Reading an Antibody Interface Around a Surface Tryptophan

Start with a tryptophan. It sits in a loop-and-helix patch of the target, a DUF1033 domain-containing protein from Bacillales, and it is a large, flat, greasy residue that a binder can cover from several sides.

Target: MYMYKIIYMKADYEPWWQFDGWEEYIVSTKQFDTEQQFQMALNHLLAQFRNKYEFEAHKNERFYAFWSEDECEFCEACDDDAQIYHGIIVLTPEAITR

The binder is an antibody Fv, a heavy-chain and a light-chain variable domain, numbered here sequentially along each chain.

Starting design: VH: QVQLVESGGGVVQPGRSLRLSCAASGFTFSSYFMHWVRQAPGKGLEWVAVIGLVEGLEYYADSVKGRFTISRDNSKNTLYLQMNSLRAEDTAVYYCARALSSKSKAELALAIWGQGTMVTVSS VL: DIQMTQSPSTLSASVGDRVTITCRASQSIYKLLAWYQQKPGKAPKLLIYKASTLQSGVPLRFSGSGSGTEFTLTISSLQPDDFATYYCQQLYSGFTFGQGTKVEIK

Structure prediction before any mutation:
């Protein structure tokens, strides 16, 4: 039974908004059996993203957003460029059990 | 038919607490982001807080962070604002507002507004 | 913190005039901007979102333009119903309003 998950997504909004259809922007999902495996993987991933991206924000220790100002993509729905965010979503047993 | 009605405003002393309610009708309440916006007498609009669709996802203006709590009860179609440690500068008409949609940042714009409830913080 | 500065603060105009209100952001907000109208004693009303998209039921004399840091709201031919205060709001990071522009009858 998997109790810990790290979801990586890429979208033109931070992961905590979870707008309709946000699941379509998931790039990868990793699951872990133990807190130790999860924490090691999370720490490693955060270190990699902190080295790669200029800016970071987080919310509730569940959501992280990383971005660089030069990473924009044209959004046809917006008729403009949009900031691209690299989002990390953390799921833990505390969210499930309590 | 779509309607938002605020209640719970009044006169309170500084340092006290007050809880505002916003009753929603005419739409699927649980499907929309909801906001509080305030306006001090004779002043402009100030955004206060937003609550999303996923539990525990709230966002606040710096001026109220740590003192105010936005919450919702989808079974009662009601939005709340718990205001603690009230200050004179919190004196304002408080509006609840519904976002245009749940699809994008641009559509968090405030499409439906209540008529507001007055909060006066004075000794 | 994204600051939104409107100009002018107050504008006097006559029915039939073309009115232009400017909103400037302290950093790029792309097209994540909305415009609202508020009459005394009333709640605000959404006019425009996504910088240039007219909300349903808003008269066609209202239009919005701009991207990045500079935005305009234009009323092509001012009507008696348009005397009000107008606010811009950014939706990129936080939800900051401009300080408002009051449009008065001359």
């Amino acid at each position: 039974m998997y109790m810990y998950k790290i979801i990586y997504m890429k979208a033109d909004y931070e992961p905590w908004w979870q707008f309709d259809g946000w699941e379509e922007y998931i790039v990868s999902t990793k699951q872990f059996d133990t807190e130790q495996q999860f924490q090691m993987a999370l720490n490693h991933l955060l270190a990699q993203f902190r080295n790669k991206y200029e800016f970071e924000a987080h919310k509730n220790e569940r959501f992280y957003a990383f971005w660089s100002e030069d990473e924009c993509e044209f959004c046809e729905a917006c008729d403009d460029d949009a900031q691209i965010y690299h989002g990390i979503i953390v799921l833990t047993p505390e969210a499930i059990t309590r | 038919q779509v309607q938002l009605v605020e209640s719970g405003g009044g006169v309170v002393q500084p340092g006290r607490s007050l809880r505002l309610s916003c009753a929603a009708s005419g739409f699927t309440f649980s499907s929309y982001f909801m906001h509080w916006v305030r306006q001090a007498p004779g002043k402009g609009l100030e955004w206060v807080a937003v609550i999303g669709l996923v539990e525990g996802l709230e966002y606040y203006a710096d001026s109220v962070k740590g003192r105010f709590t936005i919450s919702r009860d989808n079974s009662k179609n009601t939005l709340y604002l718990q205001m603690n440690s009230l200050r004179a500068e919190d004196t304002a008409v408080y509006y609840c507002a519904r976002a245009l949609s749940s699809k994008s940042k641009a559509e968090l714009a405030l499409a439906i507004w209540g008529q507001g409830t007055m909060v006066t913080v004075s000794s | 913190d994204i600051q939104m500065t409107q100009s002018p603060s107050t504008l006097s105009a006559s029915v039939g005039d073309r009115v232009t209100i400017t909103c400037r952001a302290s950093q790029s907000i792309y097209k994540l901007l909305a415009w609202y109208q508020q009459k005394p004693g009333k709640a605000p009303k959404l006019l425009i979102y996504k910088a240039s998209t007219l909300q349903s039921g808003v008269p066609l004399r209202f239009s919005g333009s701009g991207s990045g840091t500079e935005f305009t709201l234009t009323i092509s031919s001012l009507q008696p119903d348009d005397f009000a205060t107008y606010y811009c709001q950014q939706l990129y990071s936080g939800f900051t309003f401009g300080q408002g522009t009051k449009v008065e009858i001359k």

That tryptophan is target Trp17. In the starting model, heavy-chain Phe33, Val50 and Leu108 and light-chain Phe95 all pack against it. Around it lie greasy neighbours, target Trp16, Phe19 and Phe63, and acidic ones, target Glu14, Asp20 and Asp80. Everything that follows, structures and outcomes alike, is computed by a structure prediction model, and no experiment has tested it.

Problem: Take two heavy-chain mutations together, Y59Q in CDR-H2 and S104W in CDR-H3. Tyr59 makes only slight contact with target Lys59, and Ser104 only slight contact with target Phe19. Claim: this mutant is a better binder than the best design so far, which is the starting design. Agree or disagree?

Solution: Disagree; it is predicted to bind far worse, and the starting design stays. The model places neither new side chain with confidence, so there are no contacts to read. A bulky Trp and a polar Gln may both suit their places poorly, but the pair cannot be separated here.

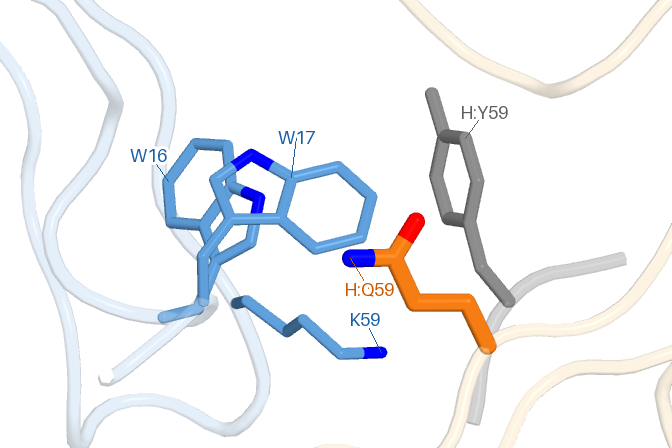
Heavy-chain Y59Q, with the old side chain in gray, the new one in orange and target Trp16, Trp17 and Lys59 in blue. Here and below, any dashes link polar atoms that lie close in one sampled model; a bond that most other predictions lack is treated as absent in the text.

Problem: Now pair heavy-chain K103R, in CDR-H3, with light-chain Y30H, in CDR-L1. Lys103 lightly touches target Phe19 and Asp20. Tyr30 lies against target Asp81, Ala82 and Gln83. Would this mutant outcompete the best design so far for the target?

Solution: Plausibly not; the two are predicted to be evenly matched, and the starting design stays. Arg103 keeps the same light contacts, as its unchanged positive charge might suggest. His30 gives up the packing but hydrogen-bonds to the backbone of target Asp81, which may compensate.

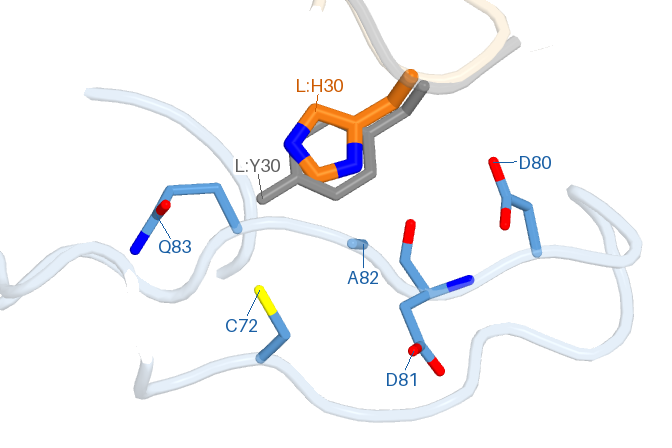
Light-chain Y30H beside target Cys72, Asp80, Asp81, Ala82 and Gln83.

Problem: Next come heavy-chain L57V, in CDR-H2, and light-chain I29V, in CDR-L1. Leu57 packs against target Trp16 and Phe63; Ile29 has no lasting contact with the target. Is this mutant worse at binding than the best design so far?

Solution: No, they are predicted to be comparable, and the starting design stays. The smaller Val57 still packs on target Trp16 but no longer on target Phe63, while Val29 remains out of contact. The site seems to tolerate a trimmed greasy side chain at 57.

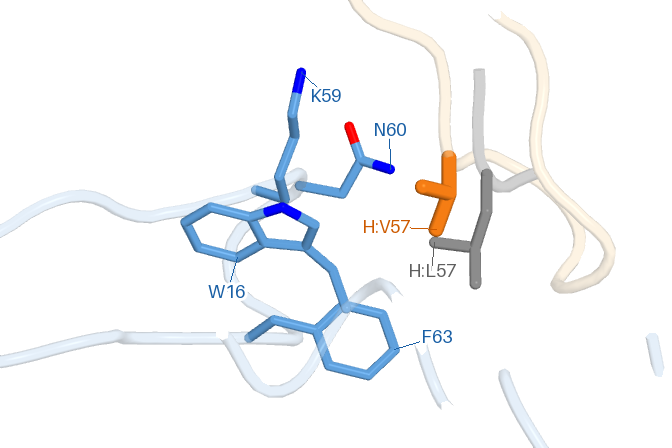
Heavy-chain L57V near target Trp16, Lys59, Asn60 and Phe63.

Problem: Return to heavy-chain position 59 with a single mutation, Y59F. The old Tyr only grazes target Lys59, and the change removes nothing but a hydroxyl group. Claim: this mutant binds better than the best design so far. Agree or disagree?

Solution: Agree; it is predicted to bind better, and it becomes the best design so far. Phe59 now packs on target Trp16, Trp17 and Lys59. Nearby, heavy-chain Val54 gains target Phe63 and Leu57 gains target Lys59, while Val50 lets go of target Trp17. A likely reason is that a purely greasy ring is more at home beside two tryptophans.

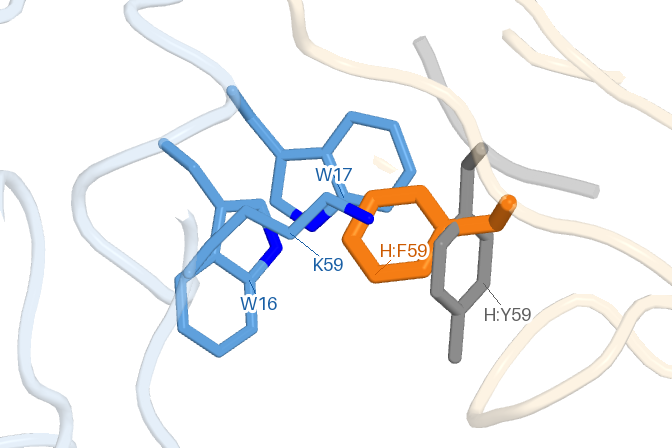
Heavy-chain Y59F against target Trp16, Trp17 and Lys59.

Problem: Consider heavy-chain L108I, in CDR-H3. Leu108 packs on target Trp17 and Phe19, and Ile has the same number of atoms in a different shape. Would this mutant outcompete the best design so far?

Solution: No, plausibly it would lose; the prediction is worse binding, and the Phe59 design stays. Ile108 still packs on both aromatic residues, though light-chain Tyr92 loses its packing on target Gln83. The contacts at 108 itself do not explain the result; the branched shape of Ile may simply fit less well.

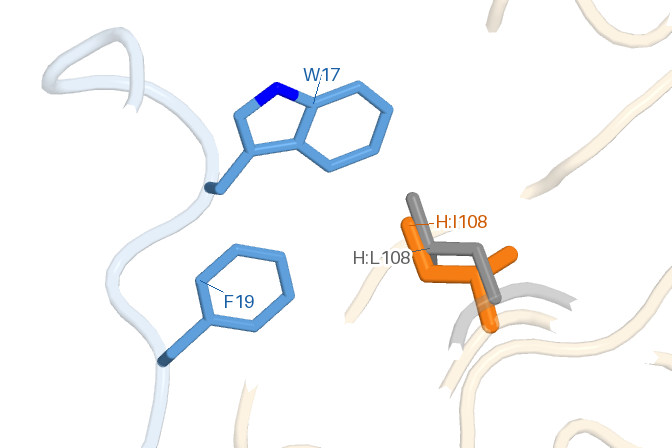
Heavy-chain L108I facing target Trp17 and Phe19.

Problem: What about a large ring in the middle of CDR-H2, heavy-chain L57F? Leu57 now packs on target Trp16 and Lys59. Is this mutant worse at binding than the best design so far?

Solution: Yes, it is predicted to be worse, and the Phe59 design stays. Phe57 keeps both contacts and even adds target Phe63. More contact does not mean a better prediction, then; the extra bulk may cost more than it brings.

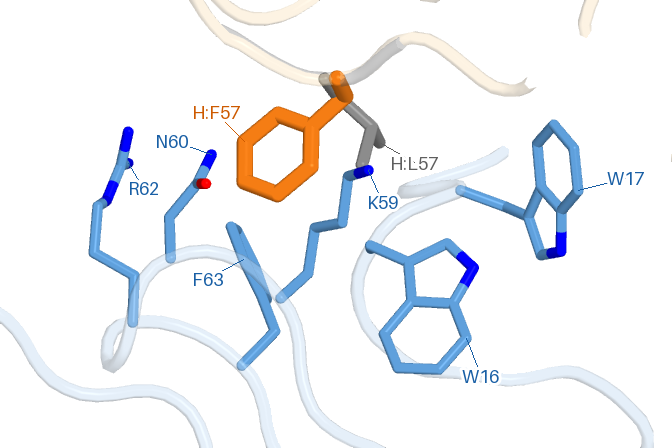
Heavy-chain L57F among target Trp16, Trp17, Lys59, Asn60, Arg62 and Phe63.

Problem: Combine heavy-chain E55Q, in CDR-H2, with heavy-chain L108I. Glu55 lightly touches target Asn60 and Arg62, and Leu108 packs on target Trp17 and Phe19. Claim: this mutant is a better binder than the best design so far. Agree or disagree?

Solution: Disagree; it is predicted to bind worse, and the Phe59 design stays. The backbone of Gln55 hydrogen-bonds to target Arg62, Ile108 keeps its packing, and light-chain Lys50 gains target Cys78. Against that, heavy-chain Val54 loses target Phe63 and Leu57 loses target Lys59. L108I was predicted to be worse alone, so E55Q at least does not rescue it.

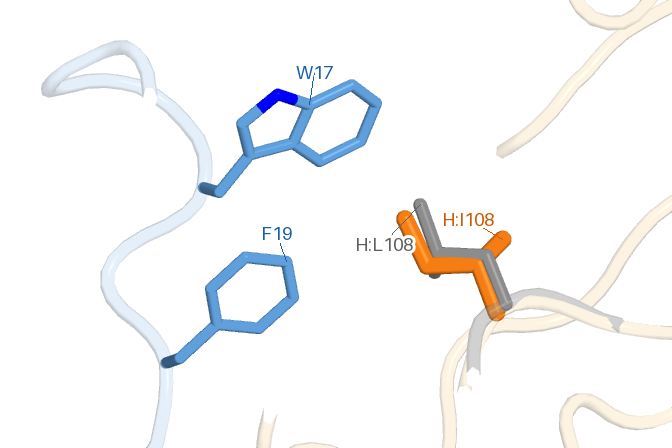
Heavy-chain L108I, from the paired mutant, with target Trp17 and Phe19.

Problem: Two lysines in CDR-H3 become arginines, heavy-chain K103R and K105R. Lys103 packs on target Asp20. Lys105 packs on target Tyr13 and Phe19 and forms a salt bridge with target Glu14. Would this mutant outcompete the best design so far?

Solution: No, plausibly it would lose; it is predicted to bind worse, and the Phe59 design stays. Arg103 keeps its contact, and Arg105 keeps the salt bridge and target Phe19 but loses target Tyr13. Light-chain Tyr92 also leaves target Gln83. Keeping the charge is evidently not the whole story, perhaps because Arg is larger, though the pair is not separated.

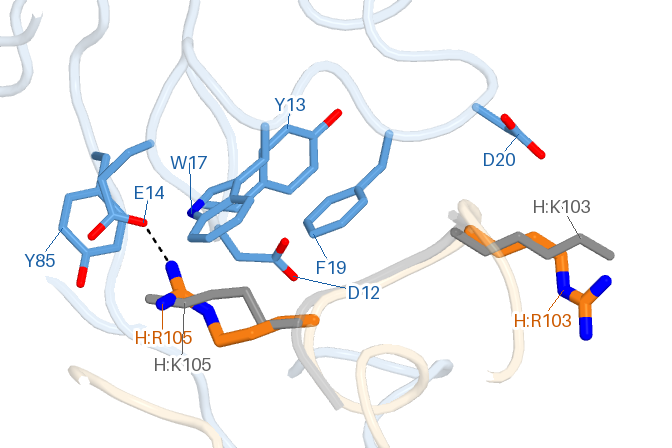
Heavy-chain K103R and K105R near target Asp12, Tyr13, Glu14, Trp17, Phe19, Asp20 and Tyr85.

Problem: Heavy-chain L108A shrinks a residue that packs on target Trp17 and Phe19. Alongside it, light-chain Y92W, in CDR-L3, enlarges one that packs on target Gln83 and hydrogen-bonds to target Tyr85. Is this mutant worse at binding than the best design so far?

Solution: Yes, it is predicted to be far worse, and the Phe59 design stays. Ala108 has no steady contact with the target, and Trp92 keeps target Gln83 but loses the hydrogen bond. Heavy-chain Val50 regains target Trp17 and light-chain Tyr30 gains target Cys72, while heavy-chain Val54 and Lys103 lose target Phe63 and Asp20. Ala is probably too small to cover the aromatic pair, but the blame cannot be divided.

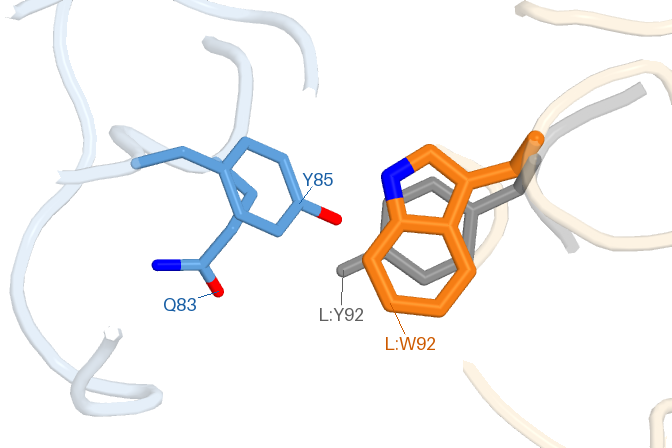
Light-chain Y92W beside target Gln83 and Tyr85.

Problem: Now three mutations: heavy-chain S104W and L108N, and light-chain Y30N. Ser104 just grazes target Phe19, Leu108 packs on target Trp17 and Phe19, and Tyr30 packs on target Asp81, Ala82 and Gln83. Claim: this mutant beats the best design so far. Agree or disagree?

Solution: Disagree; it is predicted to bind far worse, and the Phe59 design stays. None of the three new side chains is placed with confidence. Two greasy contacts have been swapped for small polar groups, a plausible loss, but no single change can be blamed.

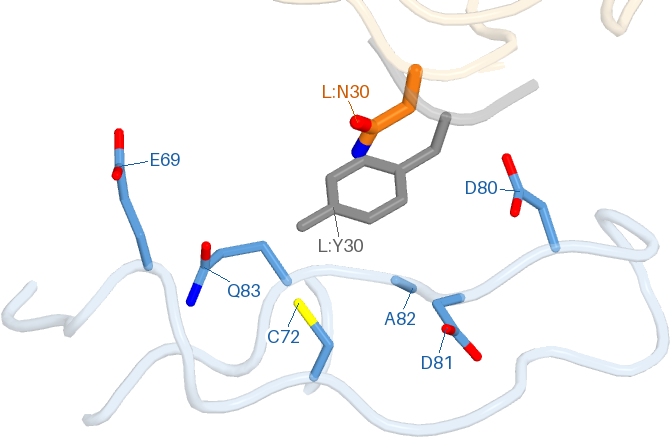
Light-chain Y30N near target Glu69, Cys72, Asp80, Asp81, Ala82 and Gln83.

Problem: Another trio: heavy-chain K103S, light-chain Y30W and light-chain S93H, in CDR-L3. Lys103 packs on target Asp20, Tyr30 on target Asp81, Ala82 and Gln83, and Ser93 has no steady contact. Would this mutant outcompete the best design so far?

Solution: Yes, plausibly it would; the predicted gain is large, and this becomes the best design so far. Ser103 hydrogen-bonds to target Asp20. Trp30 keeps Tyr's contacts, adds target Cys72 and hydrogen-bonds to target Gln83. His93 packs on target Trp67 and hydrogen-bonds to target Tyr85. Elsewhere, heavy-chain Lys105 also bonds to target Tyr85 and light-chain Lys50 packs on target Cys78, while light-chain Lys31 loses a bond to the backbone of target Asp79. The broader aromatic surface probably helps, but the three share the credit.

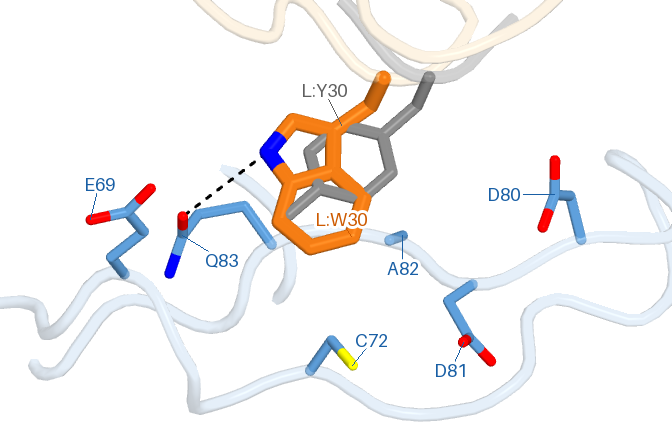
Light-chain Y30W over target Glu69, Cys72, Asp80, Asp81, Ala82 and Gln83.

Problem: Pair heavy-chain L57I with light-chain K50R, in CDR-L2. Leu57 packs on target Trp16, Lys59 and Phe63, and Lys50 on target Cys78. Is this mutant worse at binding than the best design so far?

Solution: No, it is predicted to be better, and it becomes the best design so far. Ile57 keeps all three contacts, and Arg50 adds target Ala77. The backbone of heavy-chain Glu55 now bonds to target Arg62 and light-chain Lys31 packs on target Cys78, though light-chain Trp30 loses its hydrogen bond to target Gln83. The longer Arg may reach further, but the two mutations are not separated.

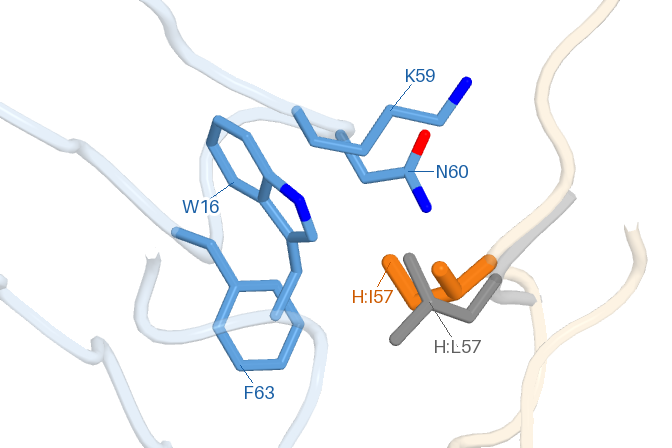
Heavy-chain L57I with target Trp16, Lys59, Asn60 and Phe63.

Problem: Heavy-chain V54I, in CDR-H2, adds one carbon to a residue that packs on target Gln18 and Phe63. Claim: this mutant is a better binder than the best design so far. Agree or disagree?

Solution: Disagree; it is predicted to be about equal, and the Ile57 and Arg50 design stays. Ile54 packs on the same two residues, so the extra carbon seems to find nothing new to cover.

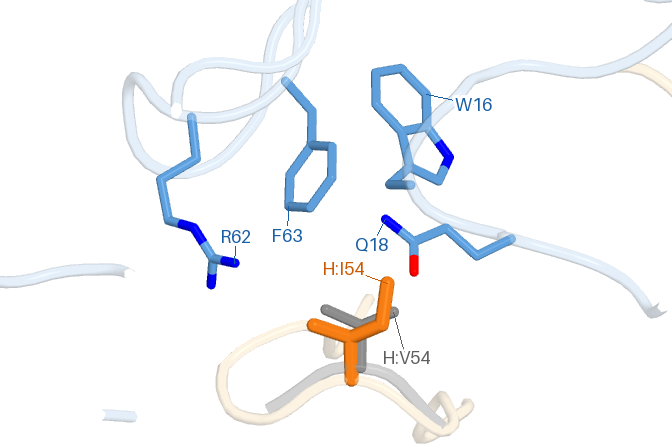
Heavy-chain V54I near target Trp16, Gln18, Arg62 and Phe63.

Problem: Back to the aromatic pair with heavy-chain L108M. Leu108 packs on target Trp17 and Phe19. Would this mutant outcompete the best design so far?

Solution: Plausibly not; the two are predicted to be evenly matched, and the best design so far stays. Met108 packs on both residues just as Leu did. It is also greasy and similar in size, a reasonable explanation for the tie.

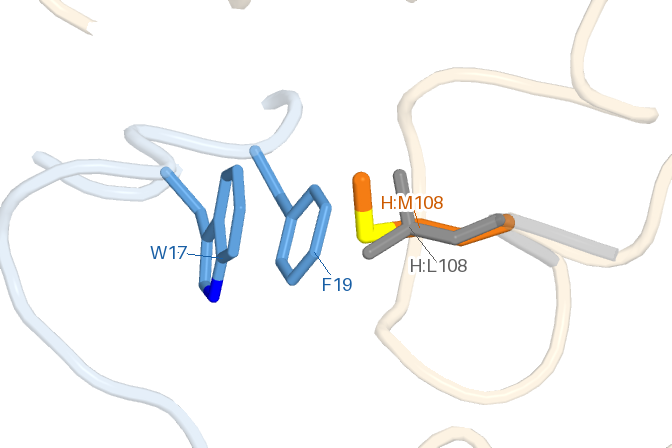
Heavy-chain L108M against target Trp17 and Phe19.

Problem: Finally, trim heavy-chain position 57 again, with I57V. Ile57 packs on target Trp16, Lys59 and Phe63. Is this mutant worse at binding than the best design so far?

Solution: No, they are predicted to be comparable, and the best design so far stays. Val57 keeps target Trp16 and Phe63 but loses target Lys59. That contact apparently matters little, since the greasy packing remains.

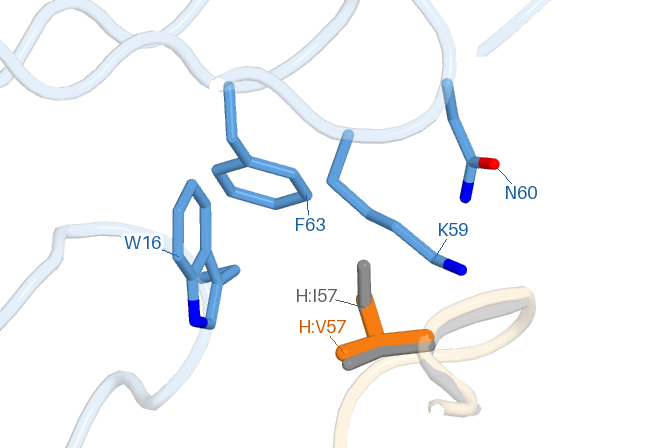
Heavy-chain I57V beside target Trp16, Lys59, Asn60 and Phe63.

The overall best is therefore the design carrying heavy-chain Y59F, K103S and L57I with light-chain Y30W, S93H and K50R. It is predicted to bind far better than the start.

Final design: VH: QVQLVESGGGVVQPGRSLRLSCAASGFTFSSYFMHWVRQAPGKGLEWVAVIGLVEGIEFYADSVKGRFTISRDNSKNTLYLQMNSLRAEDTAVYYCARALSSSSKAELALAIWGQGTMVTVSS VL: DIQMTQSPSTLSASVGDRVTITCRASQSIWKLLAWYQQKPGKAPKLLIYRASTLQSGVPLRFSGSGSGTEFTLTISSLQPDDFATYYCQQLYHGFTFGQGTKVEIK

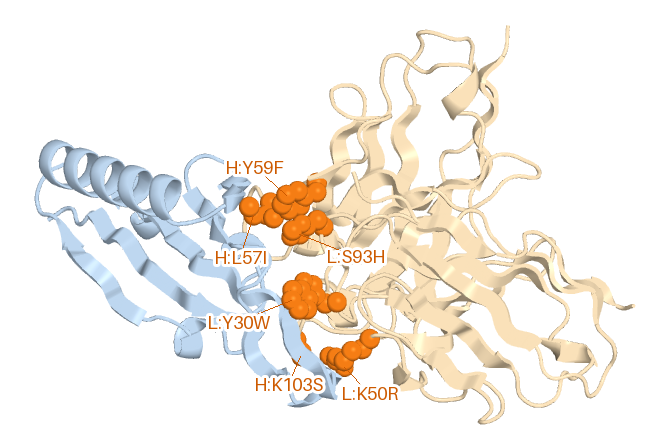
The whole final complex, with the target in pale blue, the binder in pale orange and the side chains that differ from the start as orange spheres.

What does this target want from a binder? The predictions favor greasy cover over target Trp16, Trp17, Phe19 and Phe63. At heavy-chain 59 that means Phe, the one gain seen from a single mutation. At heavy-chain 108 it means Leu or Met; Ile is predicted to be worse, and Ala and Asn appear only in mutants that fare far worse. At heavy-chain 57, Leu, Ile and Val all serve, while Phe does not. Heavy-chain Phe33 and light-chain Phe95 also pack on target Trp17, but neither is varied here.

Around that core, polar and charged partners suit the edges. Heavy-chain Lys105 meets target Glu14 and is best left alone, though its swap to Arg is tested only beside K103R. Heavy-chain Ser103, facing target Asp20, and light-chain Trp30 and His93, facing the strands, arrive together in the largest predicted gain, so their separate worth is unknown. Light-chain Arg50 is promising on the same terms. Avoid Trp at heavy-chain 104, which appears only in mutants predicted to do far worse, though never alone. And do not judge a mutation by its contacts only: L57F gains one and is still predicted to lose.